# Reading a nanobody's grip on a helix-and-loop surface

Start with a single acidic side chain. It is an aspartate, the only strand residue in a site otherwise built from helices and loops, and an arginine of the nanobody pairs with it. Around it lie greasy leucines and valines, plus one more arginine and a glutamate on a helix. What should a binder place against such a mixture?

The target is a DUF6292 domain-containing protein from Pseudonocardiaceae: MDADTTDDLSRGLAAYVHAVAKALDVPVEGTTCEVSDTATAYLALATRLANYPDHDLMLVWSEQHGWEAAVETEPGVVTEVIAYFGDEPLPEPGQVLAFVRAIVEGRHWGGSRPTFSTVDNRRELAARSSRYITGRDSDT
The first template, a nanobody, is: EVQLVESGGGLVQAGGSLRLSCAASGSISNFFFWGWYRQAPGKQRVVVASILGSGSTYYSNSVKGRFTISRDNAKNTVYLQMNSLKPEDTAVYYCWLFLRRGGGYWGQGTQVTVSS

The two are predicted to dock like this:
């Protein structure tokens, strides 16, 4: 496998997820990213929905499905998806904030579960996410 | 348990200003979102402005540059300063608070009517 593309995506995805966390007032310690056979990320929102009083709300990201809001119904094992962001794998952090706000206010977001192509898409994801490294803007 | 009390609504001429207040009872130090929504007749309730615990603010495009959200920690109160009011700003304005632990709370709403 192309180790340079994996390393580039690892750095870019982490920077992107940290930008999303900052927009949501989530500390960096509440995030994880893993780029291996799959690329995934997790963001602990440190909050709960009224209809899931015993389960923490979180954001989960995958290269195949993008952002999902979920609750962990069995710690470390079972998740239930509350909503899908939709047809954009790397929305702006402000769009992710709007998604979370809609969920916690109890409003229907309306996204269906997307399936993004994973055939050679990591180079594009790495390029798009690299804009968040060191706070670079999109025109660098 | 939190209660929200809104005030400051009323009738105002187009181009005028109003300041809405929302005072919270109880401990709110760990809030996620605090802000203002509005509902015009026959429309859905939509976000106008919000503030996060860090002080970061959000404004809908229709009010950006005219409205300012701010917070007074000592009074446990959030404000919405509304300048350059237009008839399309006419709505019931609701305060909304969401605690990271403890869930969401809505105020009962205050009417804003902009005439011209």
């Amino acid at each position: 496998m192309d180790a340079d593309t994996t390393d580039d995506l690892s750095r870019g995805l982490a920077a992107y997820v940290h930008a999303v966390a900052k927009a949501l007032d989530v500390p960096v310690e509440g995030t994880t990213c893993e780029v291996s056979d799959t690329a995934t990320a997790y963001l602990a929102l440190a909050t709960r929905l009224a209809n899931y009083p015993d389960h923490d709300l979180m954001l989960v990201w995958s290269e195949q499905h993008g952002w999902e809001a979920a609750v962990e119904t069995e710690p470390g094992v079972v998740t239930e998806v509350i909503a899908y962001f939709g047809d954009e794998p790397l929305p702006e952090p402000g769009q992710v904030l709007a998604f979370v706000r809609a969920i916690v206010e109890g409003r229907h977001w309306g996204g269906s579960r997307p399936t993004f192509s994973t055939v050679d898409n990591r180079r594009e994801l790495a390029a798009r996410s690299s804009r968040y490294i060191t706070g670079r803007d999109s025109d660098t | 348990e939190v209660q929200l009390v809104e005030s400051g609504g009323g009738l105002v001429q187009a181009g005028g200003s109003l300041r809405l207040s929302c005072a919270a009872s109880g401990s709110i130090s760990n809030f996620f979102f605090w802000g203002w929504y509005r509902q015009a007749p026959g429309k859905q309730r939509v976000v106008v402005a919000s503030i996060l615990g860090s002080g970061s603010t959000y404004y809908s495009n229709s009010v950006k540059g005219r409205f300012t959200i701010s917070r007074d920690n000592a009074k446990n109160t959030v404000y919405l300063q509304m300048n350059s009011l237009k008839p399309e700003d006419t709505a019931v304005y609701y305060c909304w608070l969401f605690l990271r632990r403890g869930g969401g709370y809505w105020g009962q709403g205050t009417q804003v009517t902009v005439s011209s």

That aspartate is the target's Asp56, and its partner is the binder's Arg101. Both chains are numbered sequentially. The structures here are computed, and so are the effects on binding: plausible, but never measured. Each variant is compared with the template, meaning the best design so far.

## Leu52Asn/Arg100Pro

Problem: In CDR2, Leu52 packs against the target's Leu24, Asp25 and Leu97. In CDR3, the side chain of Arg100 hydrogen-bonds to the backbone of Leu24, Asp25 and Leu45, while its own backbone bonds to Thr47. Is binding predicted to be impaired by Leu52Asn/Arg100Pro?

Solution: Yes, severely impaired, by prediction, so the template stands. The model finds no trustworthy placement for either new residue. A likely reason is that proline has no long, charged side chain to replace arginine's hydrogen bonds, though the two changes are not separated.

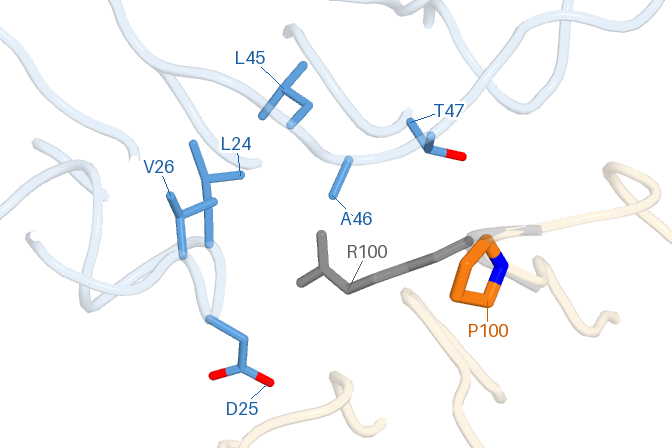
Arg100Pro laid onto the earlier design's pose, with the old side chain gray, the new one orange and the target's Leu24, Asp25, Leu45 and Thr47 among the residues in blue. These views use one predicted model apiece and draw its polar contacts as dashes; some don't hold up in repeat predictions, and the text doesn't count them.

## Ser50Asp/Gly53Tyr

Problem: Ser50, in CDR2, comes only marginally near the target's Arg101. Gly53, in the same loop, gives a backbone hydrogen bond to Asp25. Say what Ser50Asp/Gly53Tyr is predicted to do to the interaction with the target.

Solution: It tightens the interaction, according to the prediction, and both changes are carried into the template. Asp50 now forms a salt bridge with the target's Arg101, a natural match of opposite charges that probably helps. Tyr53 keeps the backbone bond to Asp25; the contacts show nothing added by its side chain, so its share is unclear.

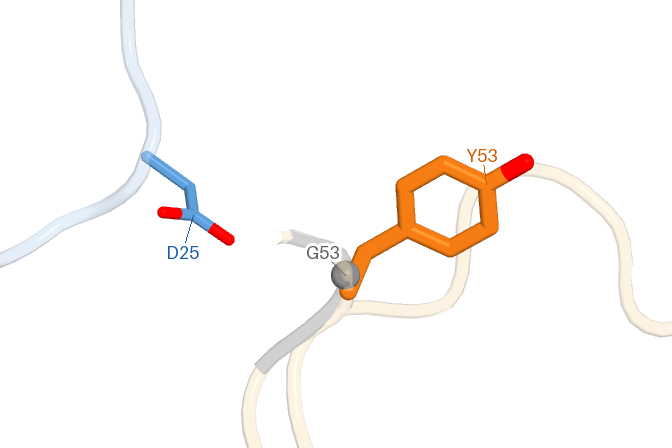
Gly53Tyr beside the target's Asp25.

## Phe33Tyr/Tyr53Phe

Problem: Phe33, in CDR1, packs on the target's Leu97, Arg101 and Val104. Tyr53 holds Asp25 through its backbone. Is Phe33Tyr/Tyr53Phe a neutral change as far as predicted binding goes?

Solution: No, it's strongly detrimental in the prediction, and the template is kept. Tyr33 does gain a hydrogen bond to Glu105, but it no longer packs on Leu97. Phe53 hardly meets Asp25, and Val47 and Tyr58 lose their packing on the target's Arg101. Perhaps one new polar contact cannot repay so many losses; which change does the harm is unknown.

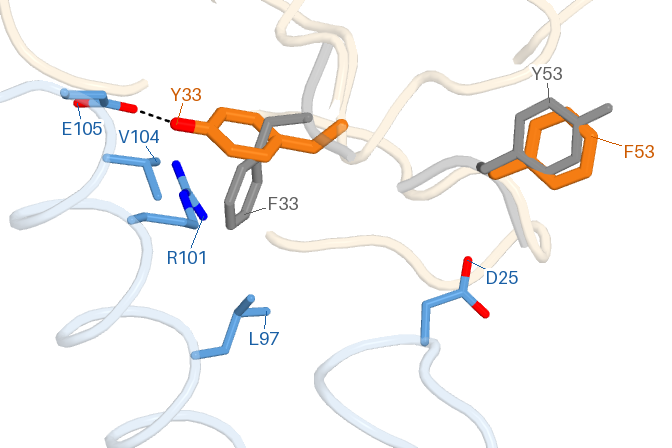
Phe33Tyr and Tyr53Phe, with the target's Asp25, Leu97, Arg101, Val104 and Glu105.

## Asp50Ser/Leu52Lys

Problem: Asp50 makes the salt bridge with the target's Arg101, and Leu52 packs on Leu24, Asp25 and Leu97. Were the template to carry Asp50Ser/Leu52Lys, would it be expected to hold the target more firmly?

Solution: No, far less firmly, the prediction says, and the template is unchanged. Neither new residue is placed with confidence. Serine has no charge with which to answer the target's arginine, which may be part of the cause, but lysine's effect is mixed in.

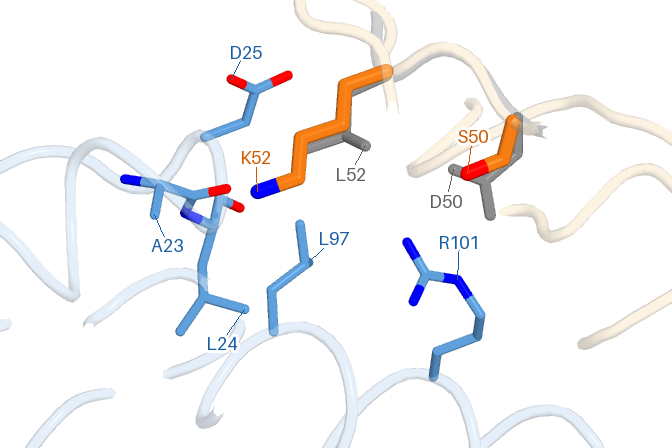
Leu52Lys and Asp50Ser laid onto the earlier design's pose, near the target's Leu24, Asp25, Leu97 and Arg101.

## Asp50Arg/Trp96Arg

Problem: Asp50 again pairs with the target's Arg101. Trp96, in CDR3, packs on Val104 and Glu105. Is binding predicted to be impaired by Asp50Arg/Trp96Arg?

Solution: Yes, badly impaired in the prediction; the template stays. The model offers no reliable position for either arginine. At position 50, a positive charge would face another positive charge, so repulsion is a reasonable suspect, though not an isolated one.

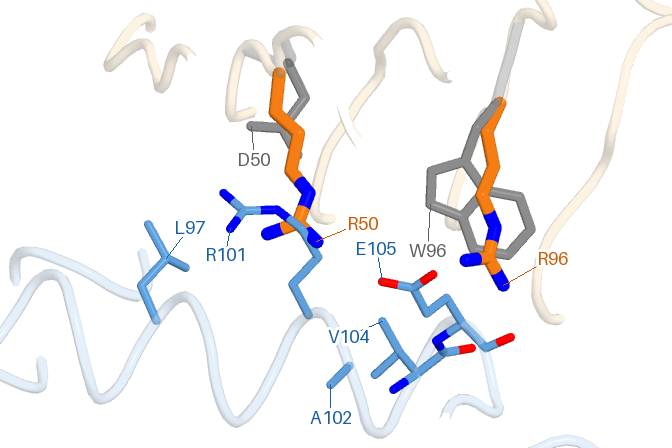
Trp96Arg and Asp50Arg laid onto the earlier design's pose, near the target's Arg101, Val104 and Glu105.

## Tyr58Ala/Phe98Tyr

Problem: Tyr58, in CDR2, packs on the target's Arg101. Phe98, in CDR3, packs on Thr47 and Val104. Say what Tyr58Ala/Phe98Tyr is predicted to do to the interaction with the target.

Solution: Nothing notable; the predicted interaction holds at about the same strength, and the template is left as it was. Tyr98 hydrogen-bonds to Thr47 and to the backbone of Arg48 while still packing on Val104. Ala58 makes only faint contact with Leu97 and Arg101, and the binder's Arg100 loses a backbone bond to Arg48. Gains and losses may offset one another.

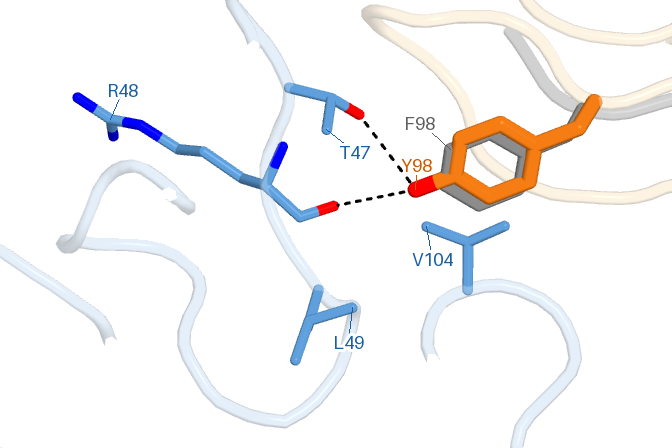
Phe98Tyr beside the target's Thr47, Arg48, Leu49 and Val104.

## Phe33Tyr/Leu52Thr

Problem: Phe33 packs on Leu97, Arg101 and Val104 of the target's helix, while Leu52 packs on Leu24, Asp25 and Leu97. Is Phe33Tyr/Leu52Thr a neutral change as far as predicted binding goes?

Solution: No, it's heavily detrimental by prediction, and the template remains. Neither replacement has a dependable pose, so no new contacts can be read. Threonine is smaller and more polar than leucine, and probably covers the target's leucines less well; the tyrosine may matter too.

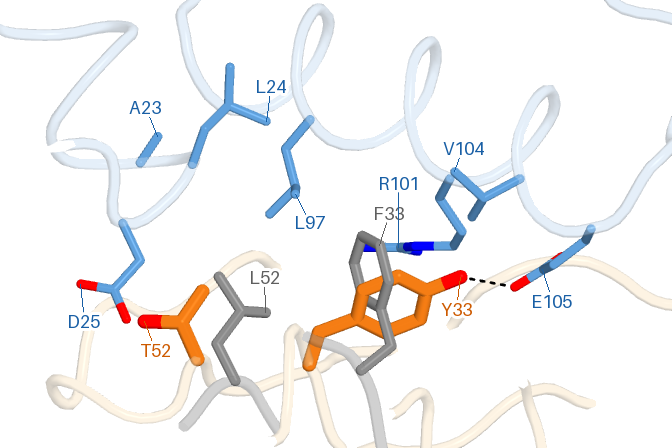
Phe33Tyr and Leu52Thr, with the target's Leu24, Asp25, Leu97, Arg101 and Val104.

## Phe98Tyr/Arg101Trp

Problem: Phe98 packs on the target's Thr47 and Val104. The binder's Arg101, also in CDR3, makes the salt bridge with Asp56 but lies against Arg48, which has the same charge. Given Phe98Tyr/Arg101Trp, would the binder be expected to hold the target more firmly?

Solution: Yes, more firmly, in the prediction, and both changes join the template. Trp101 gives up the salt bridge and packs across Ala46, Thr47, Arg48 and Asp56. Tyr98 hydrogen-bonds to the backbone of Arg48 and still packs on Val104. Swapping a like-charged neighbor for a broad aromatic surface plausibly helps, but the pair is credited together.

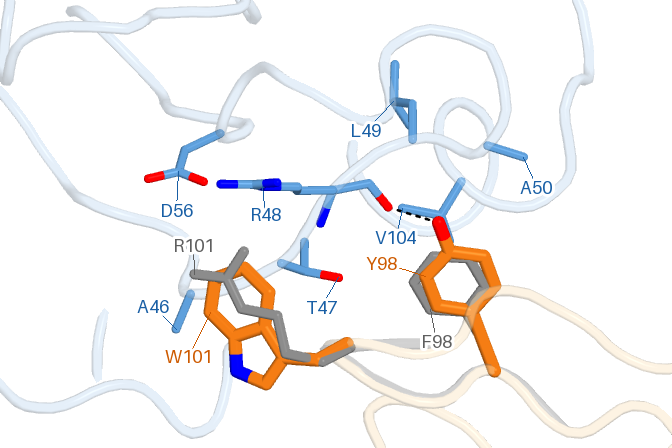
Arg101Trp and Phe98Tyr, with the target's Ala46, Thr47, Arg48, Asp56 and Val104.

## Trp96Glu/Tyr98Met

Problem: Trp96 packs on the target's Arg101, Val104 and Glu105. Tyr98 reaches the backbone of Arg48 and packs on Val104. Is binding predicted to be impaired by Trp96Glu/Tyr98Met?

Solution: Yes, greatly impaired, as predicted, and the template is retained. Neither side chain settles into a credible position. Glutamate, like the arginine tried earlier at 96, lacks tryptophan's wide aromatic surface, which may be what this spot needs. Methionine's part cannot be separated.

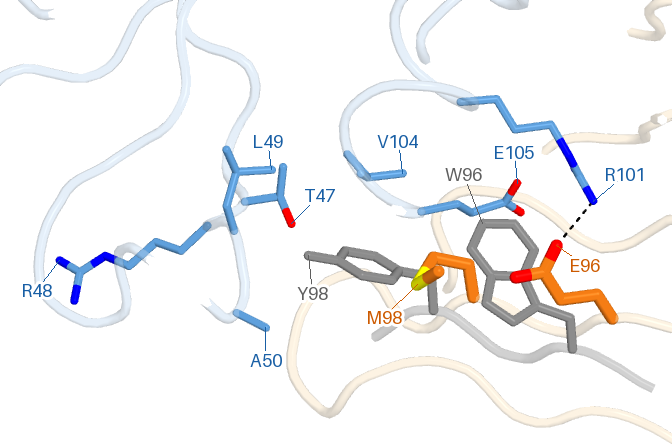
Tyr98Met and Trp96Glu, with the target's Arg48, Arg101, Val104 and Glu105.

## Phe33Trp/Arg100Asn

Problem: Phe33 packs on Leu97, Arg101 and Val104. Arg100 spans the backbone of Leu24, Asp25 and Leu45 with its side chain and bonds to Thr47 through its own backbone. Say what Phe33Trp/Arg100Asn is predicted to do to the interaction with the target.

Solution: It loosens the interaction drastically, on the model's account, so the template holds its place. The new residues cannot be placed with assurance. Asparagine is shorter than arginine and uncharged, and probably cannot cover the same bonds. Whether the larger ring at 33 also hurts is left open.

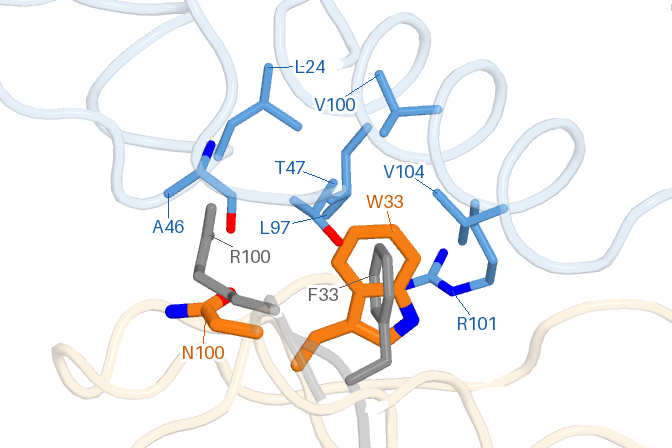
Arg100Asn and Phe33Trp, with the target's Leu24, Thr47, Leu97, Arg101 and Val104.

## Ser54Pro/Tyr58Ile

Problem: Ser54, in CDR2, hydrogen-bonds to Asp25 with both backbone and side chain. Tyr58 packs on the target's Arg101. Is Ser54Pro/Tyr58Ile a neutral change as far as predicted binding goes?

Solution: No, it's markedly detrimental by prediction, and the template goes on unaltered. Pro54 only grazes Asp25, and Tyr53 loses its backbone bond there as well. Ile58 packs on Leu97 and Arg101, while Phe32 trades Leu24 for Val104. Proline has neither serine's hydroxyl nor a backbone N-H, which likely explains the lost bonds at 54.

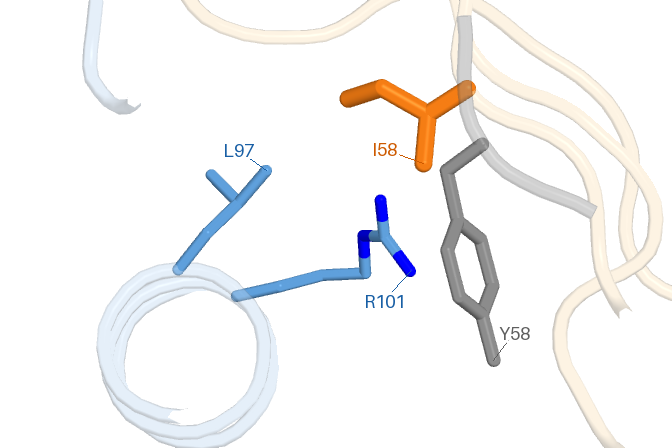
Tyr58Ile beside the target's Leu97 and Arg101.

## Phe32Val/Phe33Tyr

Problem: Two neighboring CDR1 rings are at stake. Phe32 packs on the target's Leu24, Thr47 and Val100; Phe33 packs on Leu97, Arg101 and Val104. With Phe32Val/Phe33Tyr, would the binder be expected to hold the target more firmly?

Solution: No, much less firmly, the prediction suggests, and the template is not replaced. No convincing pose emerges for either residue. Valine is far smaller than phenylalanine and probably leaves part of the greasy surface uncovered, but the tyrosine arrives with it.

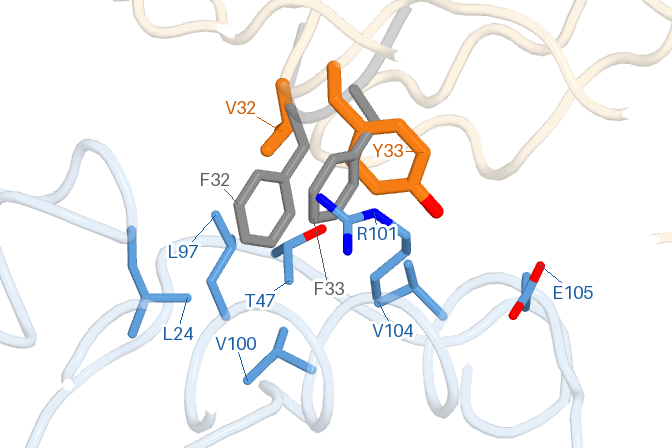
Phe33Tyr and Phe32Val laid onto the earlier design's pose, near the target's Leu24, Thr47, Leu97, Val100 and Arg101.

## Phe33Leu/Tyr53Leu

Problem: Phe33 packs on Leu97, Arg101 and Val104, and Tyr53 bonds to Asp25 through its backbone. Is binding predicted to be impaired by Phe33Leu/Tyr53Leu?

Solution: Yes, plainly impaired in the prediction, and the template stays put. Leu33 packs only on Arg101, and Leu53 scarcely meets Asp25. Phe32 lets go of Thr47 and Leu52 of Leu97, although the binder's Arg100 gains packing on Thr47. Leucine has no flat ring, which may be why it covers less of the helix.

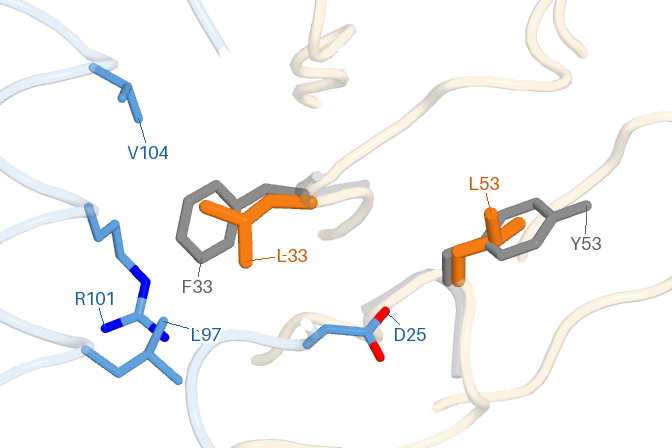
Phe33Leu and Tyr53Leu, with the target's Asp25, Leu97, Arg101 and Val104.

## Phe32Leu/Tyr98Ala

Problem: Phe32 packs on Leu24, Thr47 and Val100. Tyr98 hydrogen-bonds to the backbone of Arg48 and packs on Val104. Say what Phe32Leu/Tyr98Ala is predicted to do to the interaction with the target.

Solution: It loosens the interaction by a large margin, in the model's estimate, and the template persists. Leu32 keeps only Leu24, and Ala98 has little left to touch. Phe33 gains Val100, and Leu99 and Trp101 gain backbone bonds to the 46–47 loop, but Arg100 loses its own to Thr47. Alanine's lack of both ring and hydroxyl is a probable contributor.

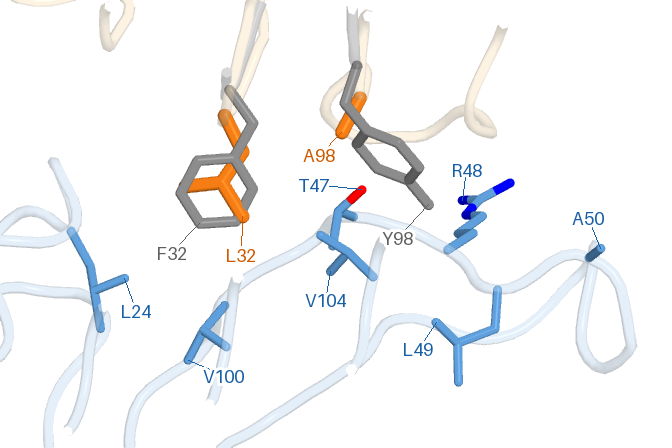
Phe32Leu and Tyr98Ala, with the target's Leu24, Thr47, Arg48, Val100 and Val104.

## Phe32Ile/Asp50Pro

Problem: Phe32 packs on Leu24, Thr47 and Val100, and Asp50 holds the salt bridge with the target's Arg101. Is Phe32Ile/Asp50Pro a neutral change as far as predicted binding goes?

Solution: No, it's profoundly detrimental by prediction, and the template is untouched. Neither new residue can be located with confidence. Proline has no charge to offer the target's arginine, a likely loss, though isoleucine's contribution is not isolated.

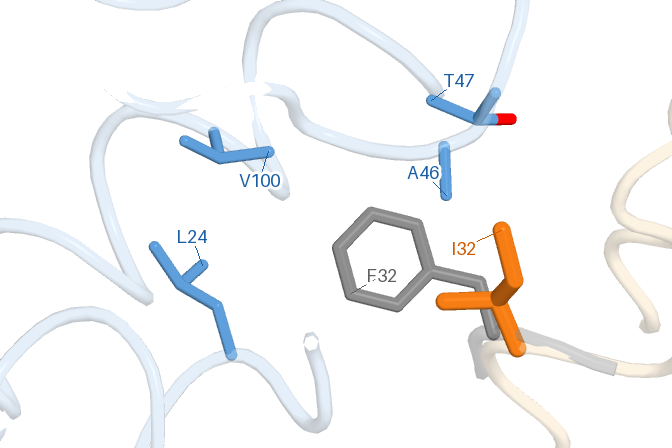
Phe32Ile laid onto the earlier design's pose, near the target's Leu24, Ala46, Thr47 and Val100.

## What this target wants from a binder

The overall best design combines Ser50Asp, Gly53Tyr, Phe98Tyr and Arg101Trp, and is predicted to bind far better than the start: EVQLVESGGGLVQAGGSLRLSCAASGSISNFFFWGWYRQAPGKQRVVVADILYSGSTYYSNSVKGRFTISRDNAKNTVYLQMNSLKPEDTAVYYCWLYLRWGGGYWGQGTQVTVSS

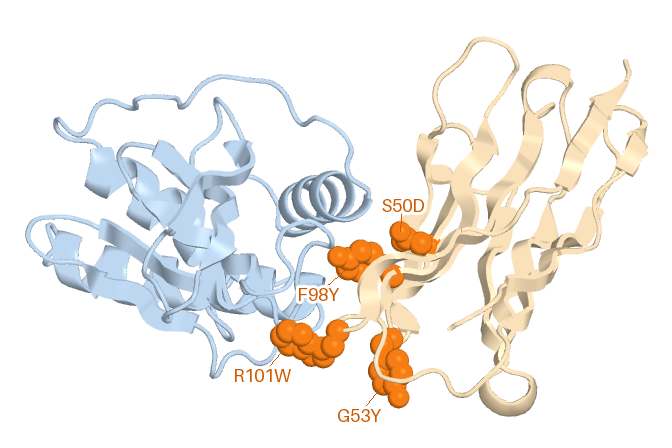
The whole final complex, target pale blue and binder pale orange, with the side chains that differ from the start as orange spheres.

What do the predictions favor? In CDR1, phenylalanine at both 32 and 33, set against the leucines and valines: every replacement tried there fares worse, though always alongside a second change. In CDR2, they favor an acid at 50 to meet the target's Arg101, a greasy leucine at 52, and a serine at 54 to bond with Asp25. Tyrosine at 53 belongs to a successful pair, but its own value is unproven. Position 58 looks more tolerant, since alanine there, joined to Phe98Tyr, leaves predicted binding about even.

In CDR3, they favor a broad aromatic at 96, a long, charged arginine at 100, and tryptophan at 101 across the loop beside Asp56. Tyrosine suits 98, where it joins ring and hydroxyl, although its separate gain is not established.

What is best avoided, on the same evidence? A positive or uncharged residue at 50, polar substitutes at 52, proline at 54 and the loss of arginine at 100. Nearly all these changes were tested in pairs, so each lesson is a lead to test singly, not a rule.